A two-helix minibinder against a STAS domain

The starting design is a 67-residue minibinder that lays two helices against a STAS domain-containing protein from Dactylosporangium. All structures and outcomes here are computed predictions, and none has been measured.

The target sequence, which may be one domain of the protein: MTAERAPQEPATPTAASPAGHVEVLVTERLDVASVRRCQAMLAHALSRHPARLIVDLSRCSGIDATGIGVLLDAHRALWRQGSRLTLRAVPPEVWRMFVLARVDHVFDVVAQESAAAVPPQAG

The starting binder: SREARRRFYSSLLRAVSEIERRVEEAARRLERAGDEEERREAEELLRFYRSMAEILKRWLRWVREEL

The two are predicted to dock like this:
């Protein structure tokens, strides 16, 4: 029995490509201990040739120079096509390391927007 | 956007210069460390800035080749 799950459902695979962003969630420190896993994860995401790669750092517990290097290498791949790596929900300690490393201006940094409504100011 | 890339290249040059200065500062901190905690902190700073200098210099070379 051939599995119908993978090859038939993406009968519109070109549309998947133009939709065109790939998101990666980092759930551990980005450091020398995790570098191979993180490189592989980002390389896999980049191999899909996304128009936009978003790396969510909301669960990232810290970063060192090796981890910054991993993010910069991913950014390099996107930079060649005129775009920037997008980082979402950068924790304060990670941001501090970007500032110390002088790479705080390199990435396209976005906040994590809450879907929950914030009550409007009384007035 | 060649202008934006040239500006980025220039800012990267300045970042490399600053990071190399911080390598020297961290090295001096390590030499002056008076206890084990100070030594550990200085070693961590030195390792961090040396690694960043290497990374940023590779980037600087790559960006220059792409201009």
């Amino acid at each position: 029995m051939t599995a119908e799950r993978a090859p038939q459902e993406p009968a519109t695979p070109t549309a998947a490509s133009p939709a065109g962003h790939v998101e990666v969630l980092v759930t551990e420190r980005l450091d020398v201990a995790s570098v191979r896993r993180c490189q592989a994860m980002l390389a896999h995401a980049l191999s899909r040739h996304p128009a936009r790669l978003i790396v969510d750092l909301s669960r990232c517990s810290g970063i060192d120079a090796t981890g910054i290097g991993v993010l910069l290498d991913a950014h390099r791949a996107l930079w060649r096509q005129g775009s920037r790596l997008t980082l979402r929900a950068v924790p304060p300690e990670v941001w501090r390391m970007f500032v110390l490393a002088r790479v705080d201006h390199v990435f396209d940094v976005v906040a994590q927007e809450s879907a929950a409504a914030v009550p409007p100011q009384a007035g | 956007s060649r202008e934006a890339r040239r500006r980025f290249y220039s800012s990267l040059l300045r970042a490399v210069s600053e990071i190399e200065r911080r390598v020297e500062e961290a090295a001096r901190r390590l030499e002056r460390a008076g206890d084990e905690e100070e030594r550990r902190e200085a070693e961590e700073l030195l390792r961090f800035y040396r690694s960043m200098a290497e990374i940023l210099k590779r980037w600087l070379r790559w960006v220059r080749e792409e201009l």

In the binder's first helix, Arg5 rests on target Trp79, while Phe8, Ser11, Ala15, Ile19 and Arg22 follow the target's Leu100 to Val106, where a helix runs into a loop. In the second, binder Phe48, Met52 and Ile55 cover a nonpolar patch around target Ala65, Ile68 and Ala101. Farther along, binder Trp59, Trp62, Val63 and Glu66 meet the target helix from Leu72 to Arg80.

The first round, R5W+R22V+V63M, comes out far behind the starting design in the prediction. Trp5 still lies on target Trp79, but Met63 does not hold that contact, and Val22 cannot make arginine's hydrogen bond to the backbone of target Leu100. Binder Phe48 also leaves target Ile68. Any of these losses may contribute.

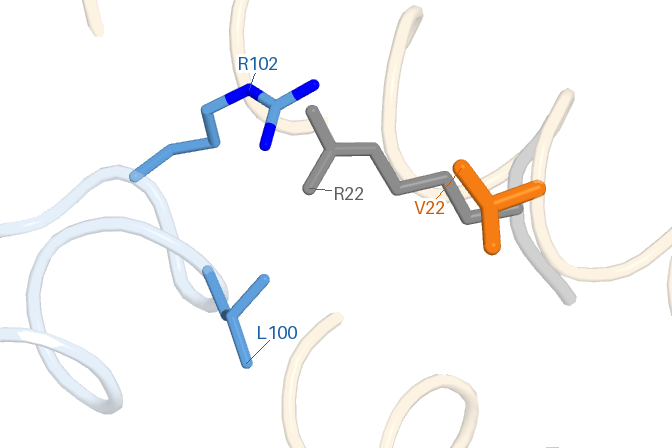
R22V beside target Leu100 and Arg102, with the old side chain in gray, the new one in orange and target residues in blue. Each close-up shows one of several predicted models, with close polar atoms joined by dashes; the text counts only contacts that most of the models share.

F8Y+R14K+E66Q scores below the starting design. Tyr8 lies against target Trp79 instead of Val106, and Lys14 only grazes target Arg102. Neutral Gln66 stays on target Trp79 but gives up the salt bridge to Arg80, a plausible cost, and binder Trp59 stops packing against target Leu72.

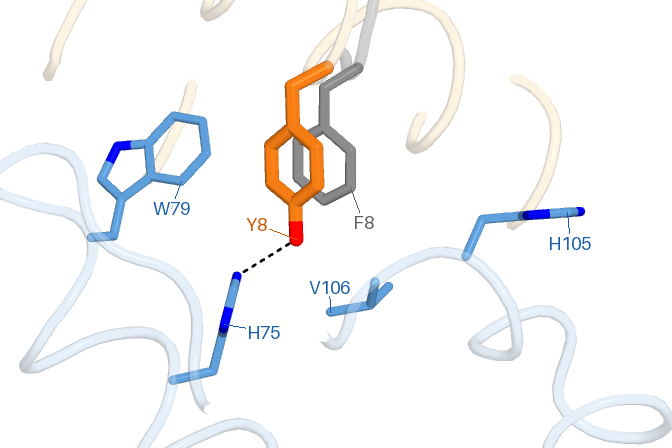
F8Y among target His75, Trp79, His105 and Val106.

With F48N+Y49F+L56N, the binder is far less likely to bind, by the model. It cannot be placed reliably, so the new contacts are unknown. Phe48 had covered target Ala65, Ile68, Met97, Leu100 and Ala101, a surface that probably suits a small polar asparagine poorly. Binder Tyr49 and Leu56 had made only glancing contact.

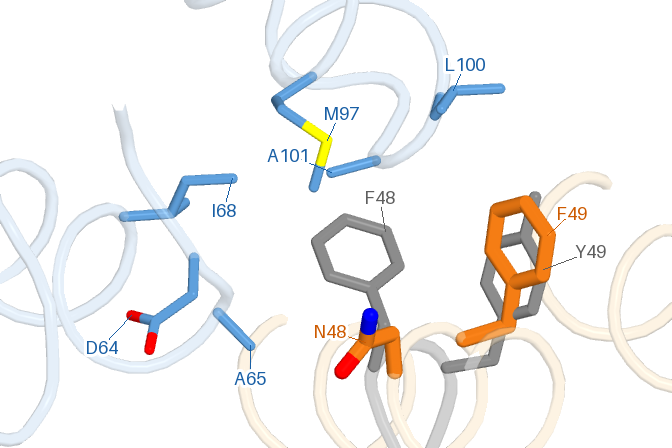
F48N and Y49F near target Ala65, Ile68, Met97 and Leu100.

Round four, R22M+M52L+W62E, also scores far below the start and leaves the binding arrangement uncertain. Methionine cannot replace Arg22's hydrogen bond, leucine reshapes a side chain that had fitted against target Ala65, Ile68 and Ala101, and glutamate removes the ring that covered target Arg76, Trp79 and Arg80. Their effects cannot be separated.

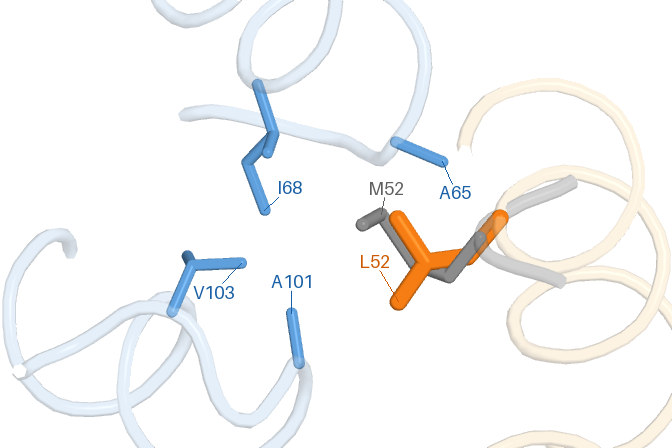
M52L with target Ala65, Ile68, Ala101 and Val103.

R5F+Y49V+I55L is predicted to be very damaging. Phe5 and Val49 keep their predecessors' partners, while Leu55 holds target Gly69 but loses Ala65. Elsewhere, binder Ile19 leaves target Arg102, and binder Arg22 and Leu45 gain packing against target Leu100. These modest shifts do not readily explain so large a drop.

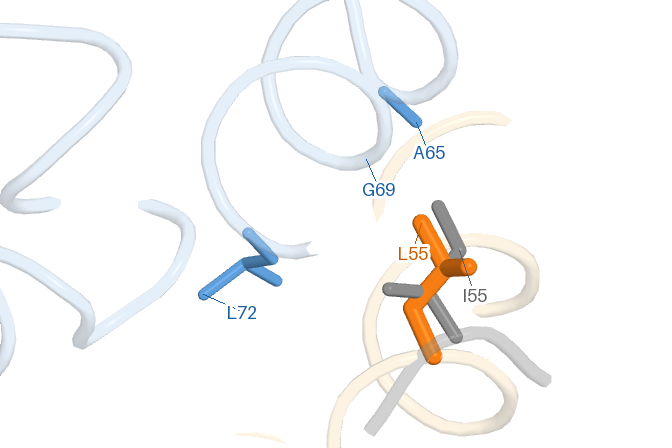
I55L opposite target Ala65, Gly69 and Leu72.

In round six, S11D+A15R+W59F comes out ahead of the start in the prediction. Where Ala15 simply touched target Arg102, the long Arg15 also hydrogen bonds to that residue's backbone and to target His105, and forms a salt bridge with target Asp104. This network plausibly offsets having two arginines close together. Asp11 loses serine's hydrogen bond to target His105. Phe59 keeps the packing on target Leu72, His75 and Arg76, without tryptophan's backbone hydrogen bond. All three replacements are carried forward in the best design so far.

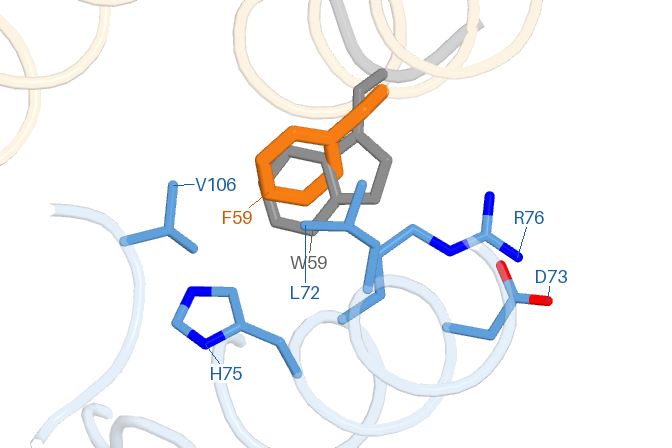
W59F against target Leu72, His75, Arg76 and Val106.

Against this new reference, F48M+I55K+E66M scores far lower, and no dependable placement emerges. The replacements take the ring off the patch around target Met97, put a charge where isoleucine met target Ala65 and Gly69, and remove the acid paired with target Arg80. Each could be costly.

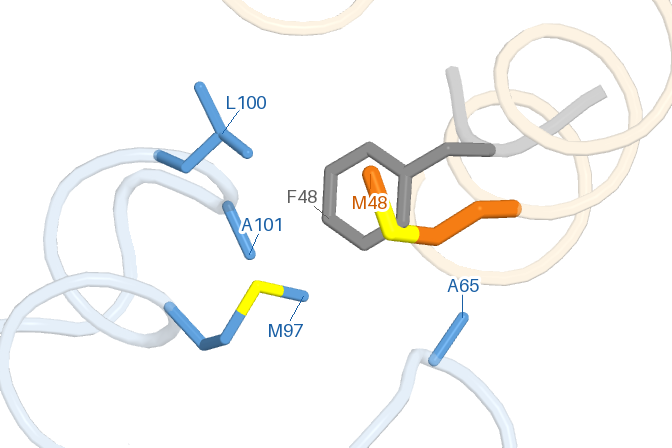
F48M beside target Ala65, Met97, Leu100 and Ala101.

F8S+I19N+M52L makes binding much less likely, by the model, which cannot settle where the binder sits. Phe8 had been lying on target Trp79 and Val106, and Ile19 on target Ala101 and Arg102, so polar replacements probably strip the first helix of nonpolar support. M52L again appears in a losing set, though never alone.

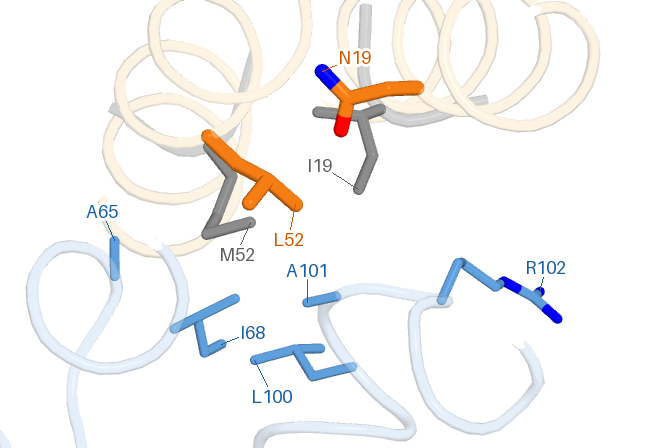
M52L and I19N near target Ala65, Ile68, Ala101 and Arg102.

Round nine, F48I+S51I+W62Y, falls far behind in the prediction, with a complex too uncertain to read. Isoleucine is nonpolar but may lack Phe48's reach from target Ala65 to Met97. The added bulk at binder position 51, which had only brushed target Ala65, and the smaller ring at 62 could also contribute.

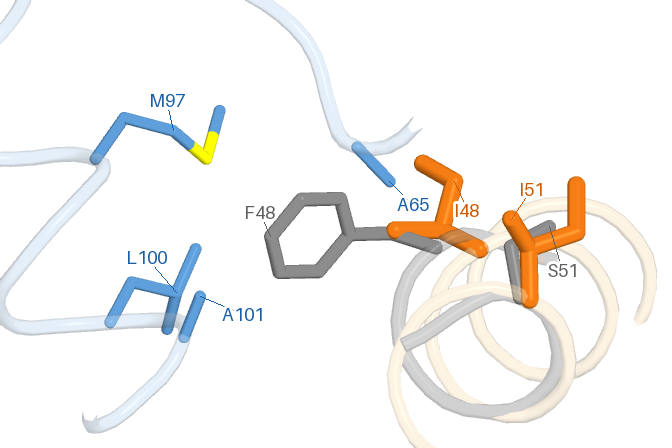
F48I and S51I with target Ala65, Met97, Leu100 and Ala101.

R15Y+I19G+E66D scores far below the best design so far. Tyr15 still touches target Arg102 but makes none of arginine's polar links, Gly19 has no side chain to pack, and the shorter Asp66 misses target Arg80. A new salt bridge between binder Arg58 and target Asp73 evidently does not compensate.

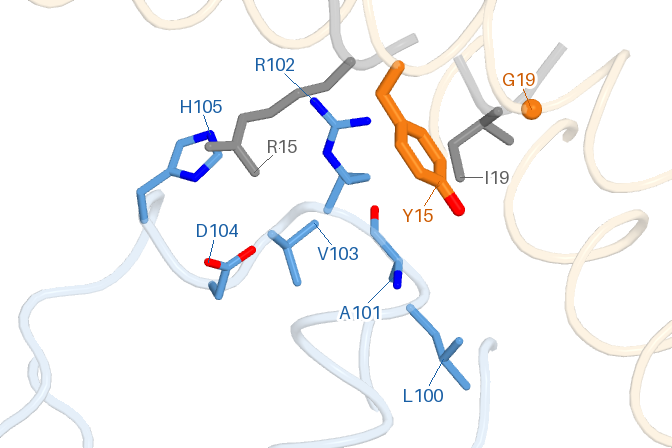
R15Y and I19G along the target from Leu100 to His105.

The model finds S51A+I55Y+E66Q less likely to bind. Ala51, like serine, hardly meets target Ala65, and Tyr55 keeps target Ala65 and Gly69 while adding Thr66. The clearest loss is the salt bridge from binder position 66 to target Arg80, although the larger tyrosine may carry a cost of its own.

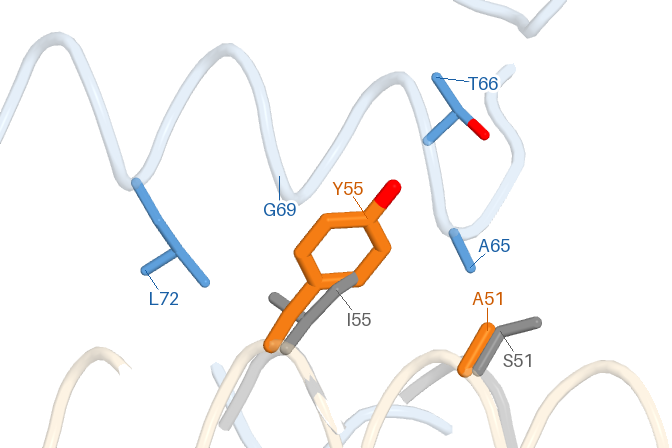
I55Y and S51A facing target Ala65, Thr66 and Gly69.

In round twelve, F8V+M52I+E66M comes out behind in the prediction. Val8 no longer reaches target Val106, Ile52 loses target Ile68, and Met66 cannot pair with target Arg80. Binder Phe59 gains target Trp79 while binder Phe48 loses target Ala101. The shorter, branched side chains seem to fill their sites less completely.

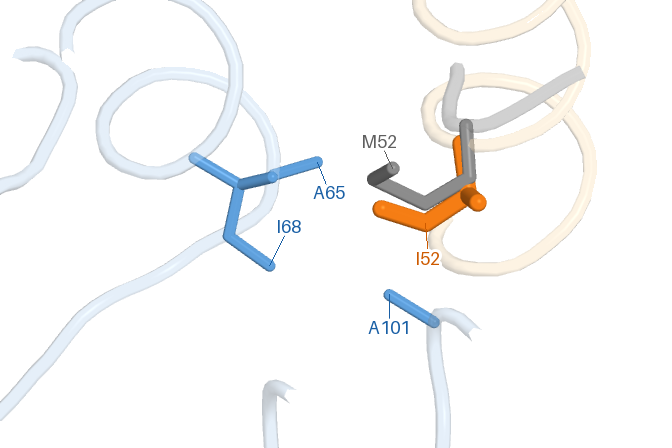
M52I beside target Ala65, Ile68 and Ala101.

Y49L+S51M+L56N is predicted to be strongly damaging. Met51 gains packing on target Ala65, and Leu49 and Asn56 remain at the fringe of the interface. Yet binder Arg15 loses its hydrogen bond to the backbone of target Arg102, and binder Glu18 stops packing on that residue. Perhaps a polar residue at 56 disturbs how the binder's helices sit together, but the contacts do not establish this.

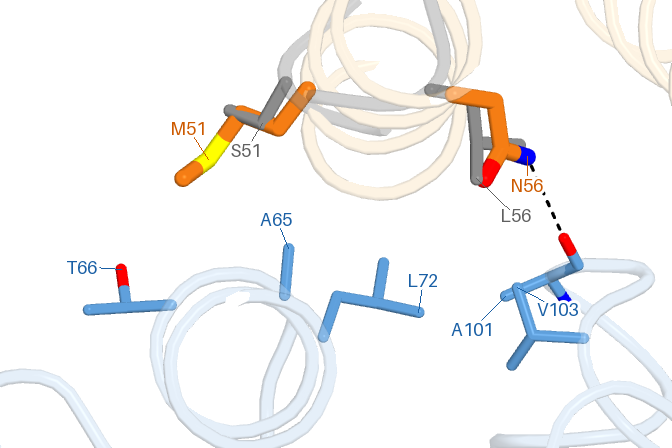
L56N and S51M near target Ala65, Leu72, Ala101 and Val103.

R58D+W62F+E65S scores above the best design so far. Arg58 had no lasting partner, whereas Asp58 forms a salt bridge with target Arg76, so reversing the charge plausibly suits this arginine-bearing helix. Phe62 covers target Arg76, Trp79 and Arg80 as tryptophan did, and binder position 65 stays out of steady contact. The three replacements are kept together, and this becomes the best design so far.

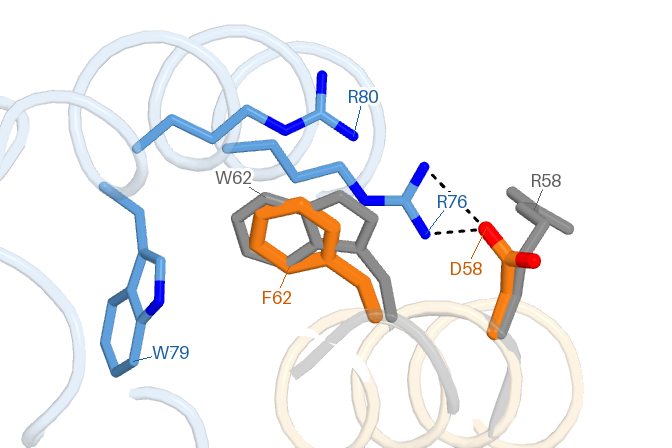
W62F and R58D with target Arg76, Trp79 and Arg80.

Round fifteen, D58E+F62V+E66D, comes out far behind that design in the prediction. Glu58 has the same charge as aspartate but loses target Arg76, which suggests that geometry matters too. Val62 keeps only target Arg76, and binder Phe59 loses a contact with target Val106. This time Asp66 does pair with target Arg80, so that bridge alone does not preserve the result.

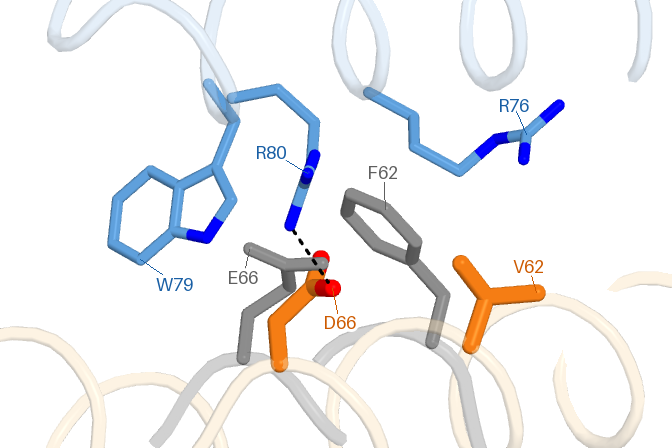
F62V and E66D opposite target Arg76, Trp79 and Arg80.

With F8L+R15S+F59W, binding is far less likely, by the model. Ser15 hydrogen bonds to target Arg102 but does not reach Asp104 or His105. Neither Leu8 nor the restored Trp59 holds target Val106, and Trp59 also loses target Leu72. Binder Val63 and Glu66 come off target Trp79, so the cost is probably spread over both helices.

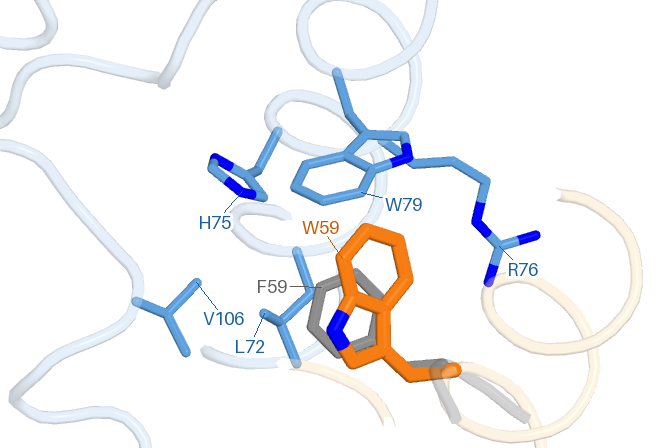
F59W among target Leu72, His75, Arg76, Trp79 and Val106.

I55R+F59Y+F62H scores far below the best design so far. Arg55 gains hydrogen bonds to target Thr66 and the Ala65 backbone but leaves Gly69. Tyr59 loses target Val106, His62 loses target Trp79 and Arg80, and binder Glu66 also slips off Trp79. New hydrogen bonds apparently do not repay the lost packing.

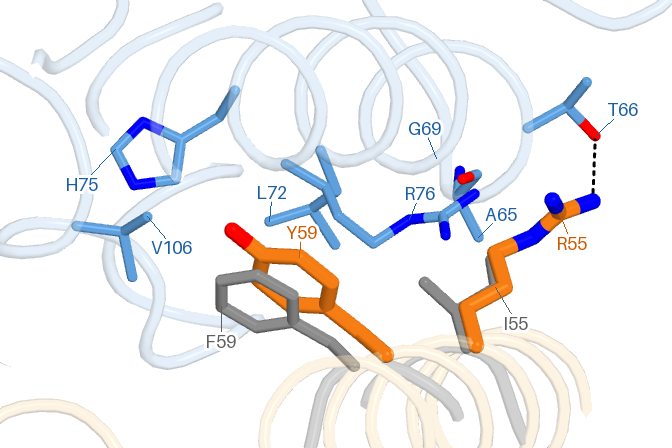
F59Y and I55R near target Ala65, Thr66, Leu72, His75 and Arg76.

The prediction puts R15L+R22K+F48L far behind and offers no trustworthy arrangement of the two proteins. Leucine cannot reproduce Arg15's polar bonds to the target loop, lysine may not match Arg22's bond to the backbone of target Leu100, and Leu48 offers less surface than the ring it replaces.

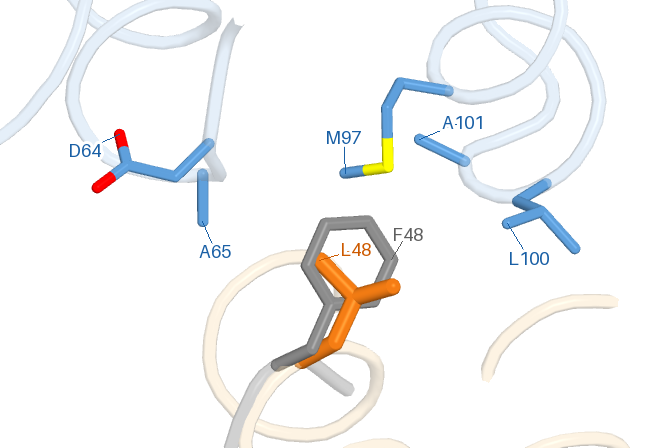
F48L beside target Ala65, Met97, Leu100 and Ala101.

R15K+F59Y+E66Q is predicted to be damaging. Lys15 keeps the positive charge yet only rests against target Arg102, suggesting that the network needs arginine's branched set of hydrogen-bond donors. Tyr59 gains a hydrogen bond to target His75 but loses Arg76, and Gln66 holds neither target Trp79 nor Arg80.

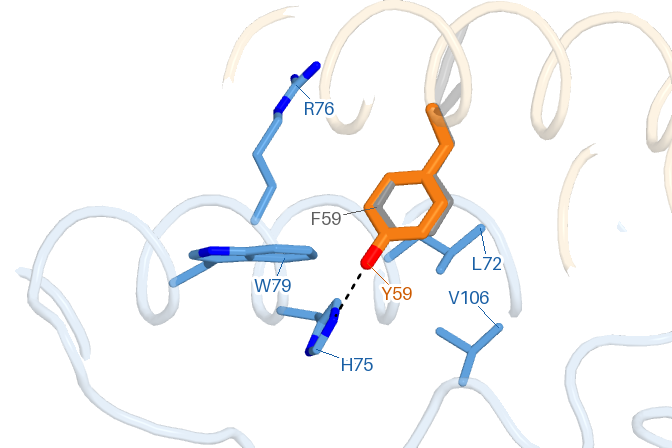
F59Y with target Leu72, His75, Arg76 and Val106.

The best design overall comes from round fourteen and carries S11D+A15R+R58D+W59F+W62F+E65S. It scores above the starting design, and its interface is predicted with confidence.

Its sequence: SREARRRFYSDLLRRVSEIERRVEEAARRLERAGDEEERREAEELLRFYRSMAEILKDFLRFVRSEL

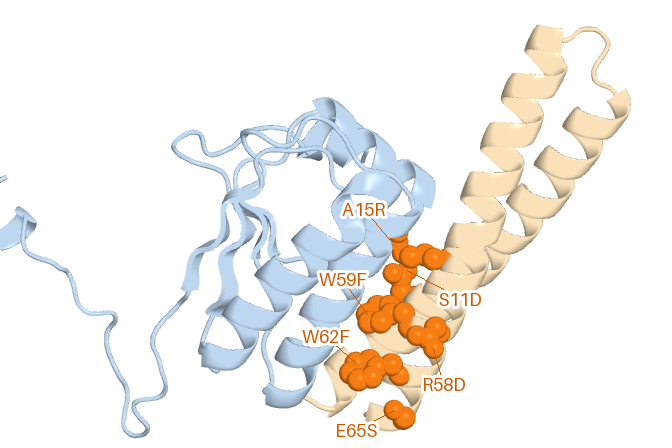
The final complex, with the target in pale blue, the binder in pale orange and side chains that differ from the start as orange spheres.

The predictions favor a binder that serves three areas of this target, though replacements always came in threes and each position's role is an inference. On the nonpolar patch around target Ala65, Ile68, Met97 and Ala101, they favor binder Phe48, Met52 and Ile55. Every set that replaces Phe48, even with another nonpolar residue, loses a reliable binding arrangement.

Along the target loop from Arg102 to Val106, they favor arginine at binder position 15, which reaches the loop's backbone, Asp104 and His105 at once. Binder Phe8 and Ile19 supply packing, Glu18 pairs with target Arg102, and Arg22 bonds to the backbone of nearby target Leu100.

On the target helix bearing Arg76, Trp79 and Arg80, they favor phenylalanines at binder positions 59 and 62, flanked by Asp58 and Glu66 as partners for the two arginines, with binder Arg5 and Val63 against target Trp79. The predictions argue against shrinking the packing residues of this design or making them polar, neutralizing Glu66, or putting asparagine in place of Leu56. They also caution against assuming that lysine can stand in for arginine, or one acid for the other, just because the charge is the same.